# Mutating an antibody Fv against an SRPBCC family protein

Target, an SRPBCC family protein: MTEVIASGIIDADPETVWAGLRDFSGPARWVRNIATSEIEGNQAGDQVSAIRRLVFDNGNELRERLIALSDHDRYFRYAVLPTEKLPISDYNGKVQVIPVVEGNRSLVHWCGNFSVSEAEQDEVCAWVRGIYQRDIEDMQAYFARS

Starting Fv, numbered sequentially along each chain: VH: EVQLVESGGGLIQPGGSLRLSCVVSGFTISKYGMSWIRQAPGKGLEWVSVIYVADKIYYADSVKGRFTISRDSSQNTLYLQMNSLRAEDTAVYYCARLDNSDAAWGQGTLVTVSS VL: DIQMTQSPSPLSASVGDRVTITCQASQDIHGYLNWYQQKPGKAPKLLIHDTFMKLAGVPSRFSGSGSGTDFTFTISSLQPEDIATYYCQQVYDPPWTFGGGTKVEIK

The two are predicted to dock like this:
Amino acid sequence: MTEVIASGIIDADPETVWAGLRDFSGPARWVRNIATSEIEGNQAGDQVSAIRRLVFDNGNELRERLIALSDHDRYFRYAVLPTEKLPISDYNGKVQVIPVVEGNRSLVHWCGNFSVSEAEQDEVCAWVRGIYQRDIEDMQAYFARS
Amino acid sequence: EVQLVESGGGLIQPGGSLRLSCVVSGFTISKYGMSWIRQAPGKGLEWVSVIYVADKIYYADSVKGRFTISRDSSQNTLYLQMNSLRAEDTAVYYCARLDNSDAAWGQGTLVTVSS
Amino acid sequence: DIQMTQSPSPLSASVGDRVTITCQASQDIHGYLNWYQQKPGKAPKLLIHDTFMKLAGVPSRFSGSGSGTDFTFTISSLQPEDIATYYCQQVYDPPWTFGGGTKVEIK
């Protein structure tokens, strides 16, 4: 089981950032390469067990299940549903918003756990970290005070 | 089978206009990102423009304001309207589908801008 | 604009040689890099996306690696049909810039 972590500071208060991130249908609002993000089956975007369907700008798709959500601790956990299109399996992620008291800002902490072949591990970990970092940069741009 | 066929290239004088077409088959054009790439004779590849699934559009700086990408889903066709053509726009123009599993390019159509 | 510097260009090698092409980005592109092959008189063909992910049907002798700003495309044992020009492309931020290309020849 392999773990990847990325983090970044967002120039916005934790309540504002969490209000956006707790909506599991939300990624199309800030992730630059997601065309649509919708919850399947008319479930709410904060409902545990909801599945989001992501359609990327090029037309590729991914499905993810919300596993856990805590408003008190400002985190959610999710899983990628099985797919042959990724070089990883058994993916479970956690996104958490942590207060930075100085400046009333937010730290986003993103952790993923998954299985990958030993031969591809270094490249795959760098790839996952790159996704996290790009998405954190998109969160920084989106949530920063206008 | 996936096919992309470009047309509309030709010889044009500087300042003129051309519209390129890319007729696709084997897929629905609105479900994929589509791009134009060009290659001047004897030179490398240069990205020109992209239209994504939700109609998000980007242009290279060298063509912004002069070229317009569009598509017609009813005719399964991608377009590139090229206005105010310059000699440096002389190139083979390729259309391409952007998905990572079955990426496909057309054979290209030549645009020559010369007096 | 993110600039992509590709080397060597050109490259001559013998059948069976290991061929290495490098591509350097002017900033971190987080692995958002494609590799293309263009044979003379033909349209380019995508071989590898996201640094290392090969498309279906791409021979096992082709591979990609790298991270940050430094990327490598490798042909483990050069074959006569691999004569082509190879391009990298970043797809991190528009414009989606290409490297200058590496023409691979058999000596």

All structures and binding changes described here were predicted by a computational model, and none was measured.

## VL Y32F and VL D50N

After VL Y32F and D50N, the binder showed a predicted loss in affinity relative to its parent, the starting Fv. VL F32 still packed on target R134, adding G130 and I131, and VL N50 kept the hydrogen bond to target W127. The cost may have arisen nearby: VL F52 left target W127, and VL Y92 lost its backbone hydrogen bond to target R134.

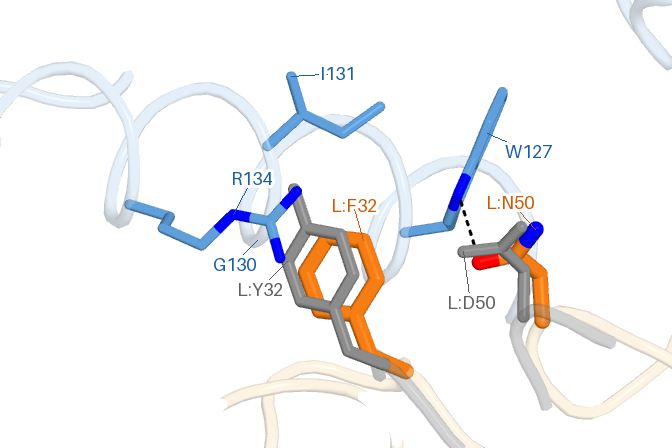
VL Y32F and D50N, with old side chains gray, new ones orange, and target W127, G130, I131 and R134 blue. Only one of the repeated predictions is pictured each time, with dashes for its possible hydrogen bonds; the text counts only contacts that most of the models share.

## VH V53I, VH K56R and VL D50A

What this variant did to predicted binding was reduce it sharply. In the parent, VH V53 shared a backbone hydrogen bond with target D57, VH K56 formed a salt bridge with that aspartate, and VL D50 hydrogen-bonded to target W127. The variant could not be placed reliably, leaving the cause unclear.

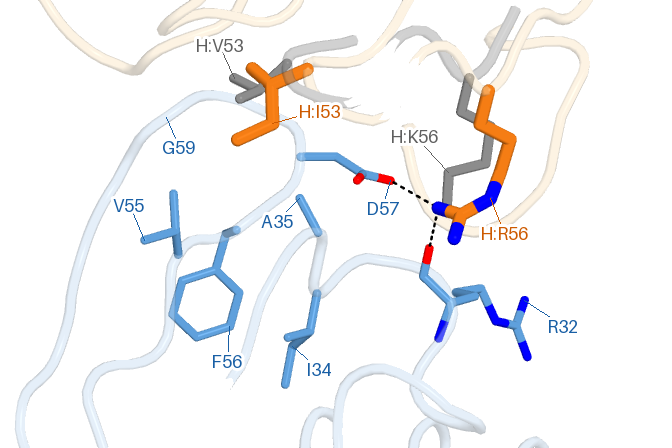
VH V53I and K56R near target R32, A35 and D57.

## VL L55Q and VL Y92K

It seemed that VL L55Q and Y92K left predicted affinity higher. The lysine replaced tyrosine's hydrogen bond to target E137 with a salt bridge, plausibly outweighing its proximity to positively charged target R32. VL position 55 made no lasting contact before or after, although its contribution could not be separated out. This variant became the parent.

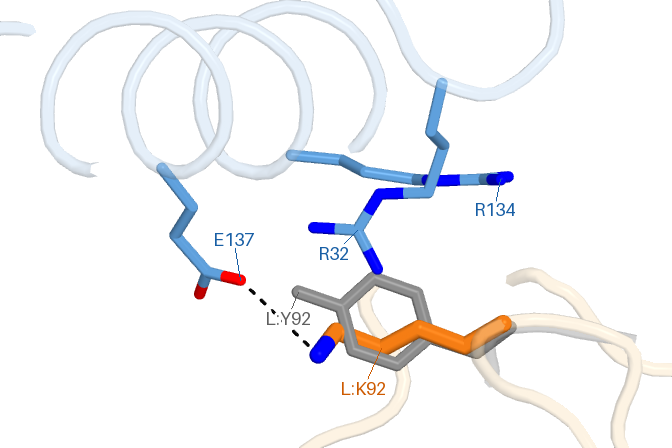
VL Y92K with target R32, R134 and E137.

## VH Y52F and VL M53F

For VH Y52F with VL M53F, modelled binding improved on the parent. VH F52 packed on target D57 as tyrosine had, suggesting that the hydroxyl was dispensable. VL F53 traded methionine's contact with target P87 for V124 while staying on W127, a hydrophobic patch that may suit an aromatic ring. Both mutations were carried forward.

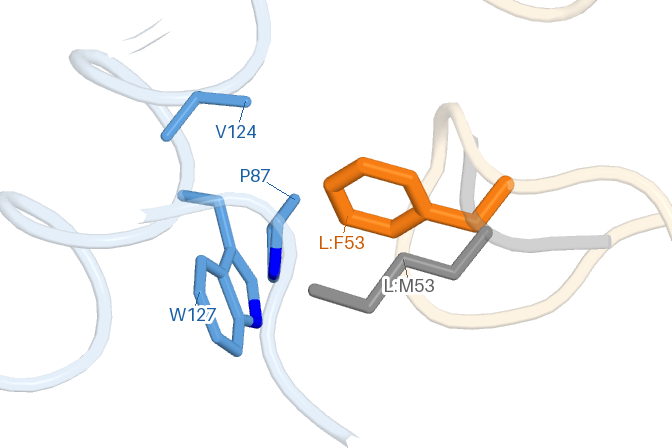
VL M53F beside target P87, V124 and W127.

## VH L98A and VL F52E

When VH L98A and VL F52E were made, the Fv was predicted to bind far worse, and no dependable pose emerged. VH L98 had only grazed target N58, whereas VL F52 had rested on target E123 and A126. Glutamate there may have sacrificed packing while bringing two negative charges together.

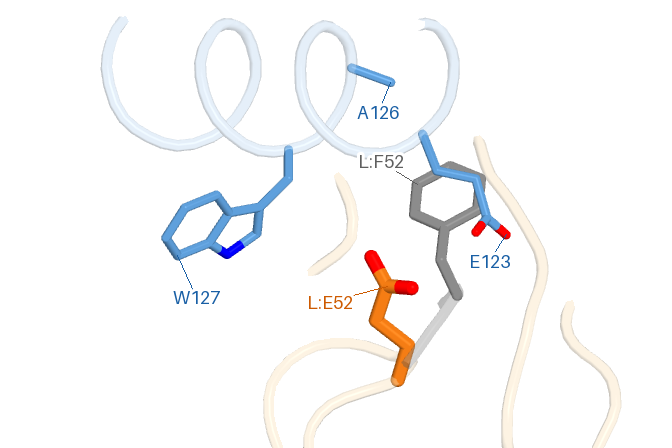
VL F52E with target E123, A126 and W127.

## VH G33T and VL K92W

After VH G33T and VL K92W, predicted affinity fell steeply. Tryptophan packed on target G130 and R134 but gave up the salt bridge to E137. Threonine contacted target D57 in place of glycine's backbone bond to N58. The pose shifted and VH V53 lost its backbone bond to target D57, perhaps through crowding.

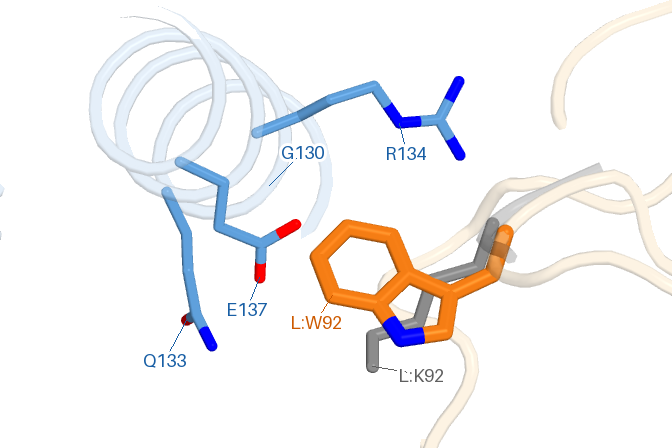
VL K92W near target G130, R134 and E137, with the parent laid onto the new pose.

## VH K56L, VL H30F and VL D93S

The effect of these mutations on modelled binding was a large reduction. They removed side chains that had formed salt bridges (VH K56 with target D57, VL D93 with target R32 and R134) and hydrogen bonds (VL H30 with target Q133 and E137). Those losses were a likely cause, though the new pose was uncertain.

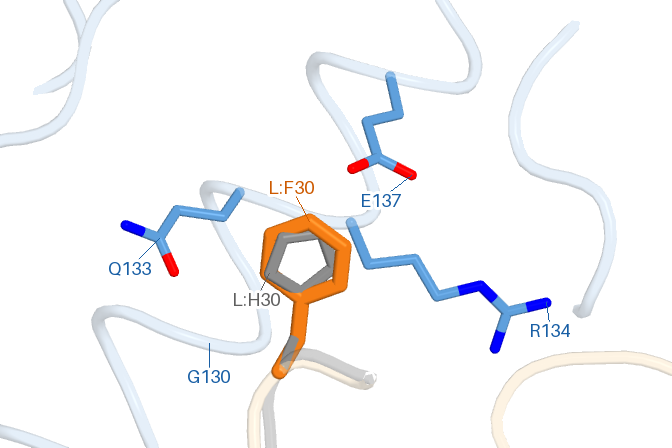
VL H30F laid onto the parent's pose, beside target G130, Q133, R134 and E137.

## VH F52L, VL F52H and VL D93E

These three mutations appeared to leave computed affinity much lower. VL H52 retained target E123 but lost A126, and VL E93 paired with target R32 but no longer R134. VH L52 still packed on target D57, while VH V53 ceased to. Several small losses may have added up.

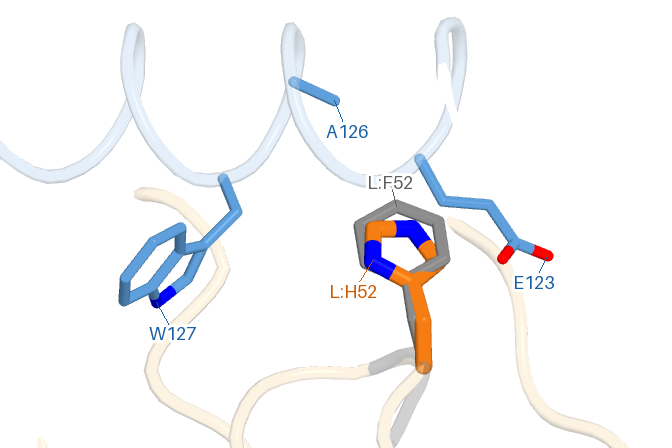
VL F52H with target E123, A126 and W127.

## VH L98T, VH D99N and VL H30Y

For this combination, predicted binding improved relative to the parent. VH N99 hydrogen-bonded to target N60, which aspartate had scarcely reached, while VH position 98 stayed marginal. VL Y30 kept histidine's packing along the target helix and its hydrogen bond to E137, though not the one to Q133. The new bond may have helped, but no mutation was tested alone. All three entered the parent.

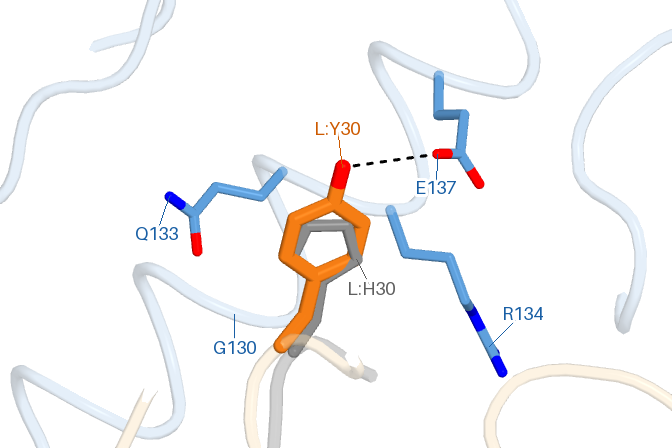
VL H30Y against target G130, Q133, R134 and E137.

## VL K92Y and VL W96Y

With VL K92Y and W96Y made, the Fv was expected to bind far worse, and its placement was unresolved. Restoring tyrosine removed the charge that had paired with target E137. VL W96 had made no consistent target contact, but might have supported the surrounding loops.

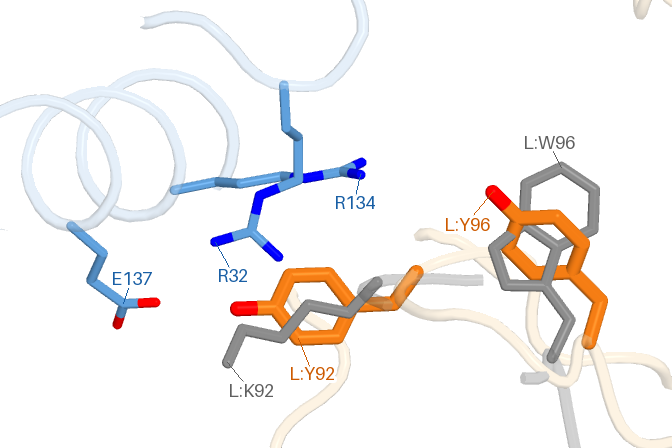
VL K92Y and W96Y with target R32, R134 and E137.

## VH A54G and VH N99H

After VH A54G and N99H, predicted affinity was about level with the parent's. Histidine preserved the hydrogen bond to target N60 and packed on N58 and N60, while glycine gave up only a faint touch on target A35. The added contacts brought no evident benefit, and the parent was retained.

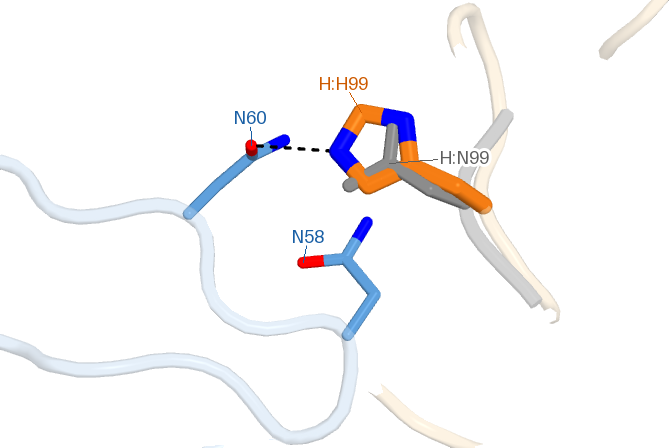
VH N99H beside target N58 and N60.

## VH G33T and VL Y32W

What VH G33T and VL Y32W did was greatly weaken predicted binding. Tryptophan added target I131 to tyrosine's contact with R134. VH T33 formed a backbone bond with target D57, but VH V53 lost its own, and VH K56 lost its bonds to target R32 and D57. Threonine again seemed to unsettle its neighbors.

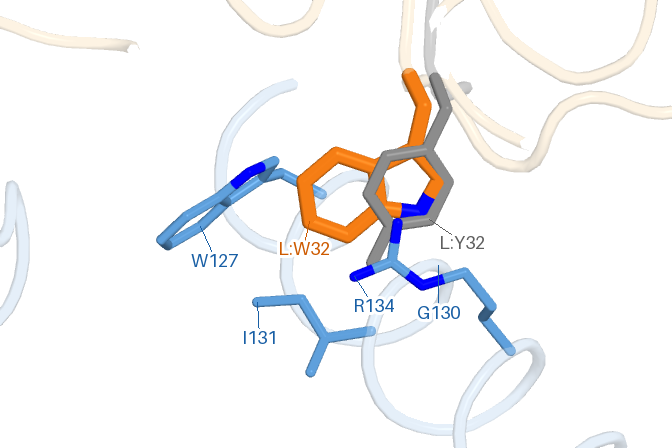
VL Y32W with target W127, G130, I131 and R134.

## VL Y30K and VL D93W

It appeared that VL Y30K and D93W left modelled affinity far lower. No trustworthy pose was available to show why. Plausibly, lysine could not reproduce the ring's broad contact with the target helix, and tryptophan could not replace the salt bridge to target R32.

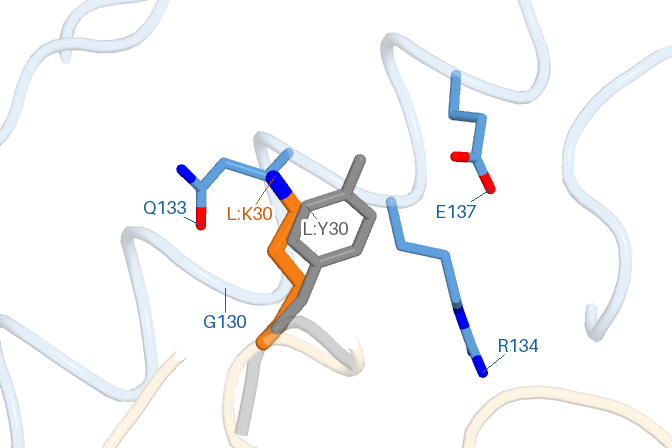
VL Y30K laid onto the parent's pose, near target G130, Q133, R134 and E137.

## VH F52H, VL Y30E and VL V91D

For this variant, predicted binding deteriorated severely, with no well-defined pose. Glutamate replaced a tyrosine that had hydrogen-bonded to target E137, so repulsion was one possible cause. Disturbing the packing of VH F52 on target D57, or adding charge at VL V91, which had only brushed target R134, could also have contributed.

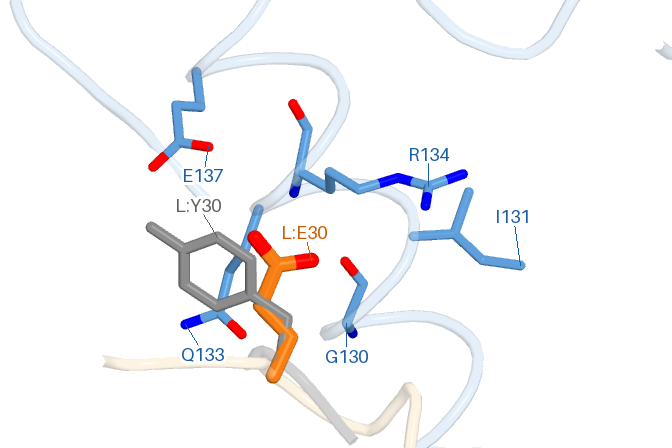
VL Y30E laid onto the parent's pose, beside target Q133, R134 and E137.

## VL Y32D and VL D50T

Once VL Y32D and D50T were made, the Fv was predicted to bind much worse. Aspartate exchanged tyrosine's packing on target R134 for a salt bridge, and threonine stayed against target W127. Neighboring contacts rearranged, with VL K92 losing its backbone bond to target R32. The charge pair was perhaps a poor substitute for a ring against arginine.

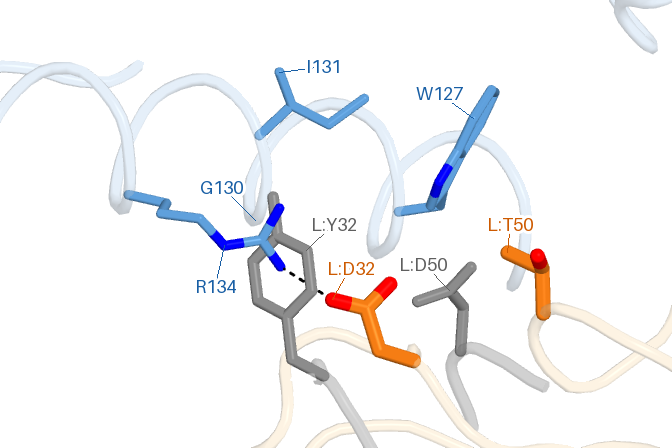
VL Y32D and D50T with target W127, G130, I131 and R134.

## VH G33A, VH N99L and VL Y32V

After these mutations, the binder lost predicted affinity. VH A33 formed a backbone bond with target N58, and VH L99 packed on the same residue. However, leucine forfeited the hydrogen bond to target N60, and the short valine hardly reached target R134, probably outweighing those gains.

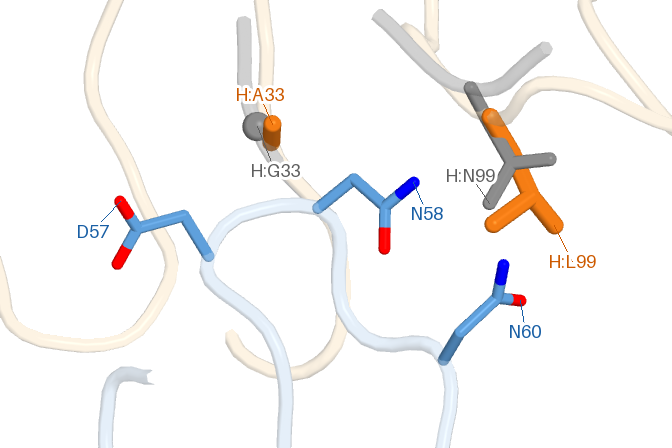
VH N99L and G33A near target D57, N58 and N60.

## VH G33H and VH F52Y

What VH G33H and F52Y did to computed binding was reduce it greatly. Both new side chains hydrogen-bonded to target D57, but the pose moved, VH V53 came off that residue, and VH K56 lost its bond to the backbone of target R32. As with threonine, bulk at VH position 33 was a plausible cause.

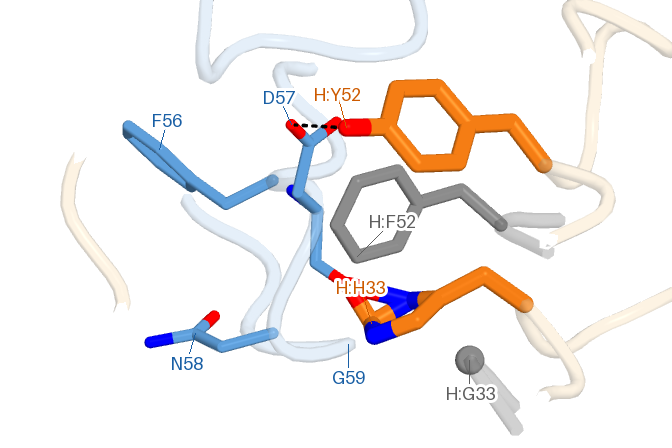
VH G33H and F52Y with target F56, D57, N58 and G59.

## The final design and what the predictions favor

The best design carried VH Y52F, L98T and D99N with VL H30Y, M53F, L55Q and Y92K. It was predicted to bind far better than the starting Fv, through a confidently modelled interface.

Final sequence: VH: EVQLVESGGGLIQPGGSLRLSCVVSGFTISKYGMSWIRQAPGKGLEWVSVIFVADKIYYADSVKGRFTISRDSSQNTLYLQMNSLRAEDTAVYYCARTNNSDAAWGQGTLVTVSS VL: DIQMTQSPSPLSASVGDRVTITCQASQDIYGYLNWYQQKPGKAPKLLIHDTFFKQAGVPSRFSGSGSGTDFTFTISSLQPEDIATYYCQQVKDPPWTFGGGTKVEIK

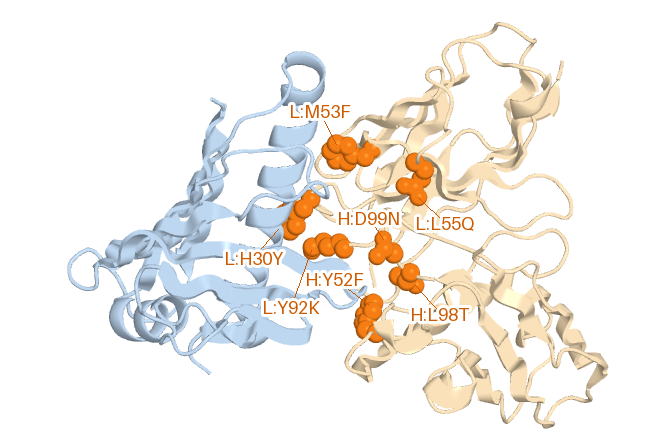
The final complex, with the target pale blue, the binder pale orange and the mutated side chains as orange spheres.

Because mutations came in groups, preferences at single positions remain inferences. Along the target's helical surface, the predictions favor aromatic packing: VL Y30 on target G130, Q133, R134 and E137, VL Y32 on target R134, VL F52 on target E123 and A126, and VL F53 on target V124 and W127. They also favor complementary charges, with VL K92 facing target E137, VL D93 facing target R32, and VH K56 facing target D57.

Around target D57 to N60, they favor hydrophobic packing from VH F52 and V53, an intact backbone bond from VH V53, and a hydrogen-bonding asparagine or histidine at VH position 99. They argue against side chains as large as threonine or histidine at VH G33, charged replacements for the contacting VL aromatics, and new contacts made at the expense of the existing salt bridges.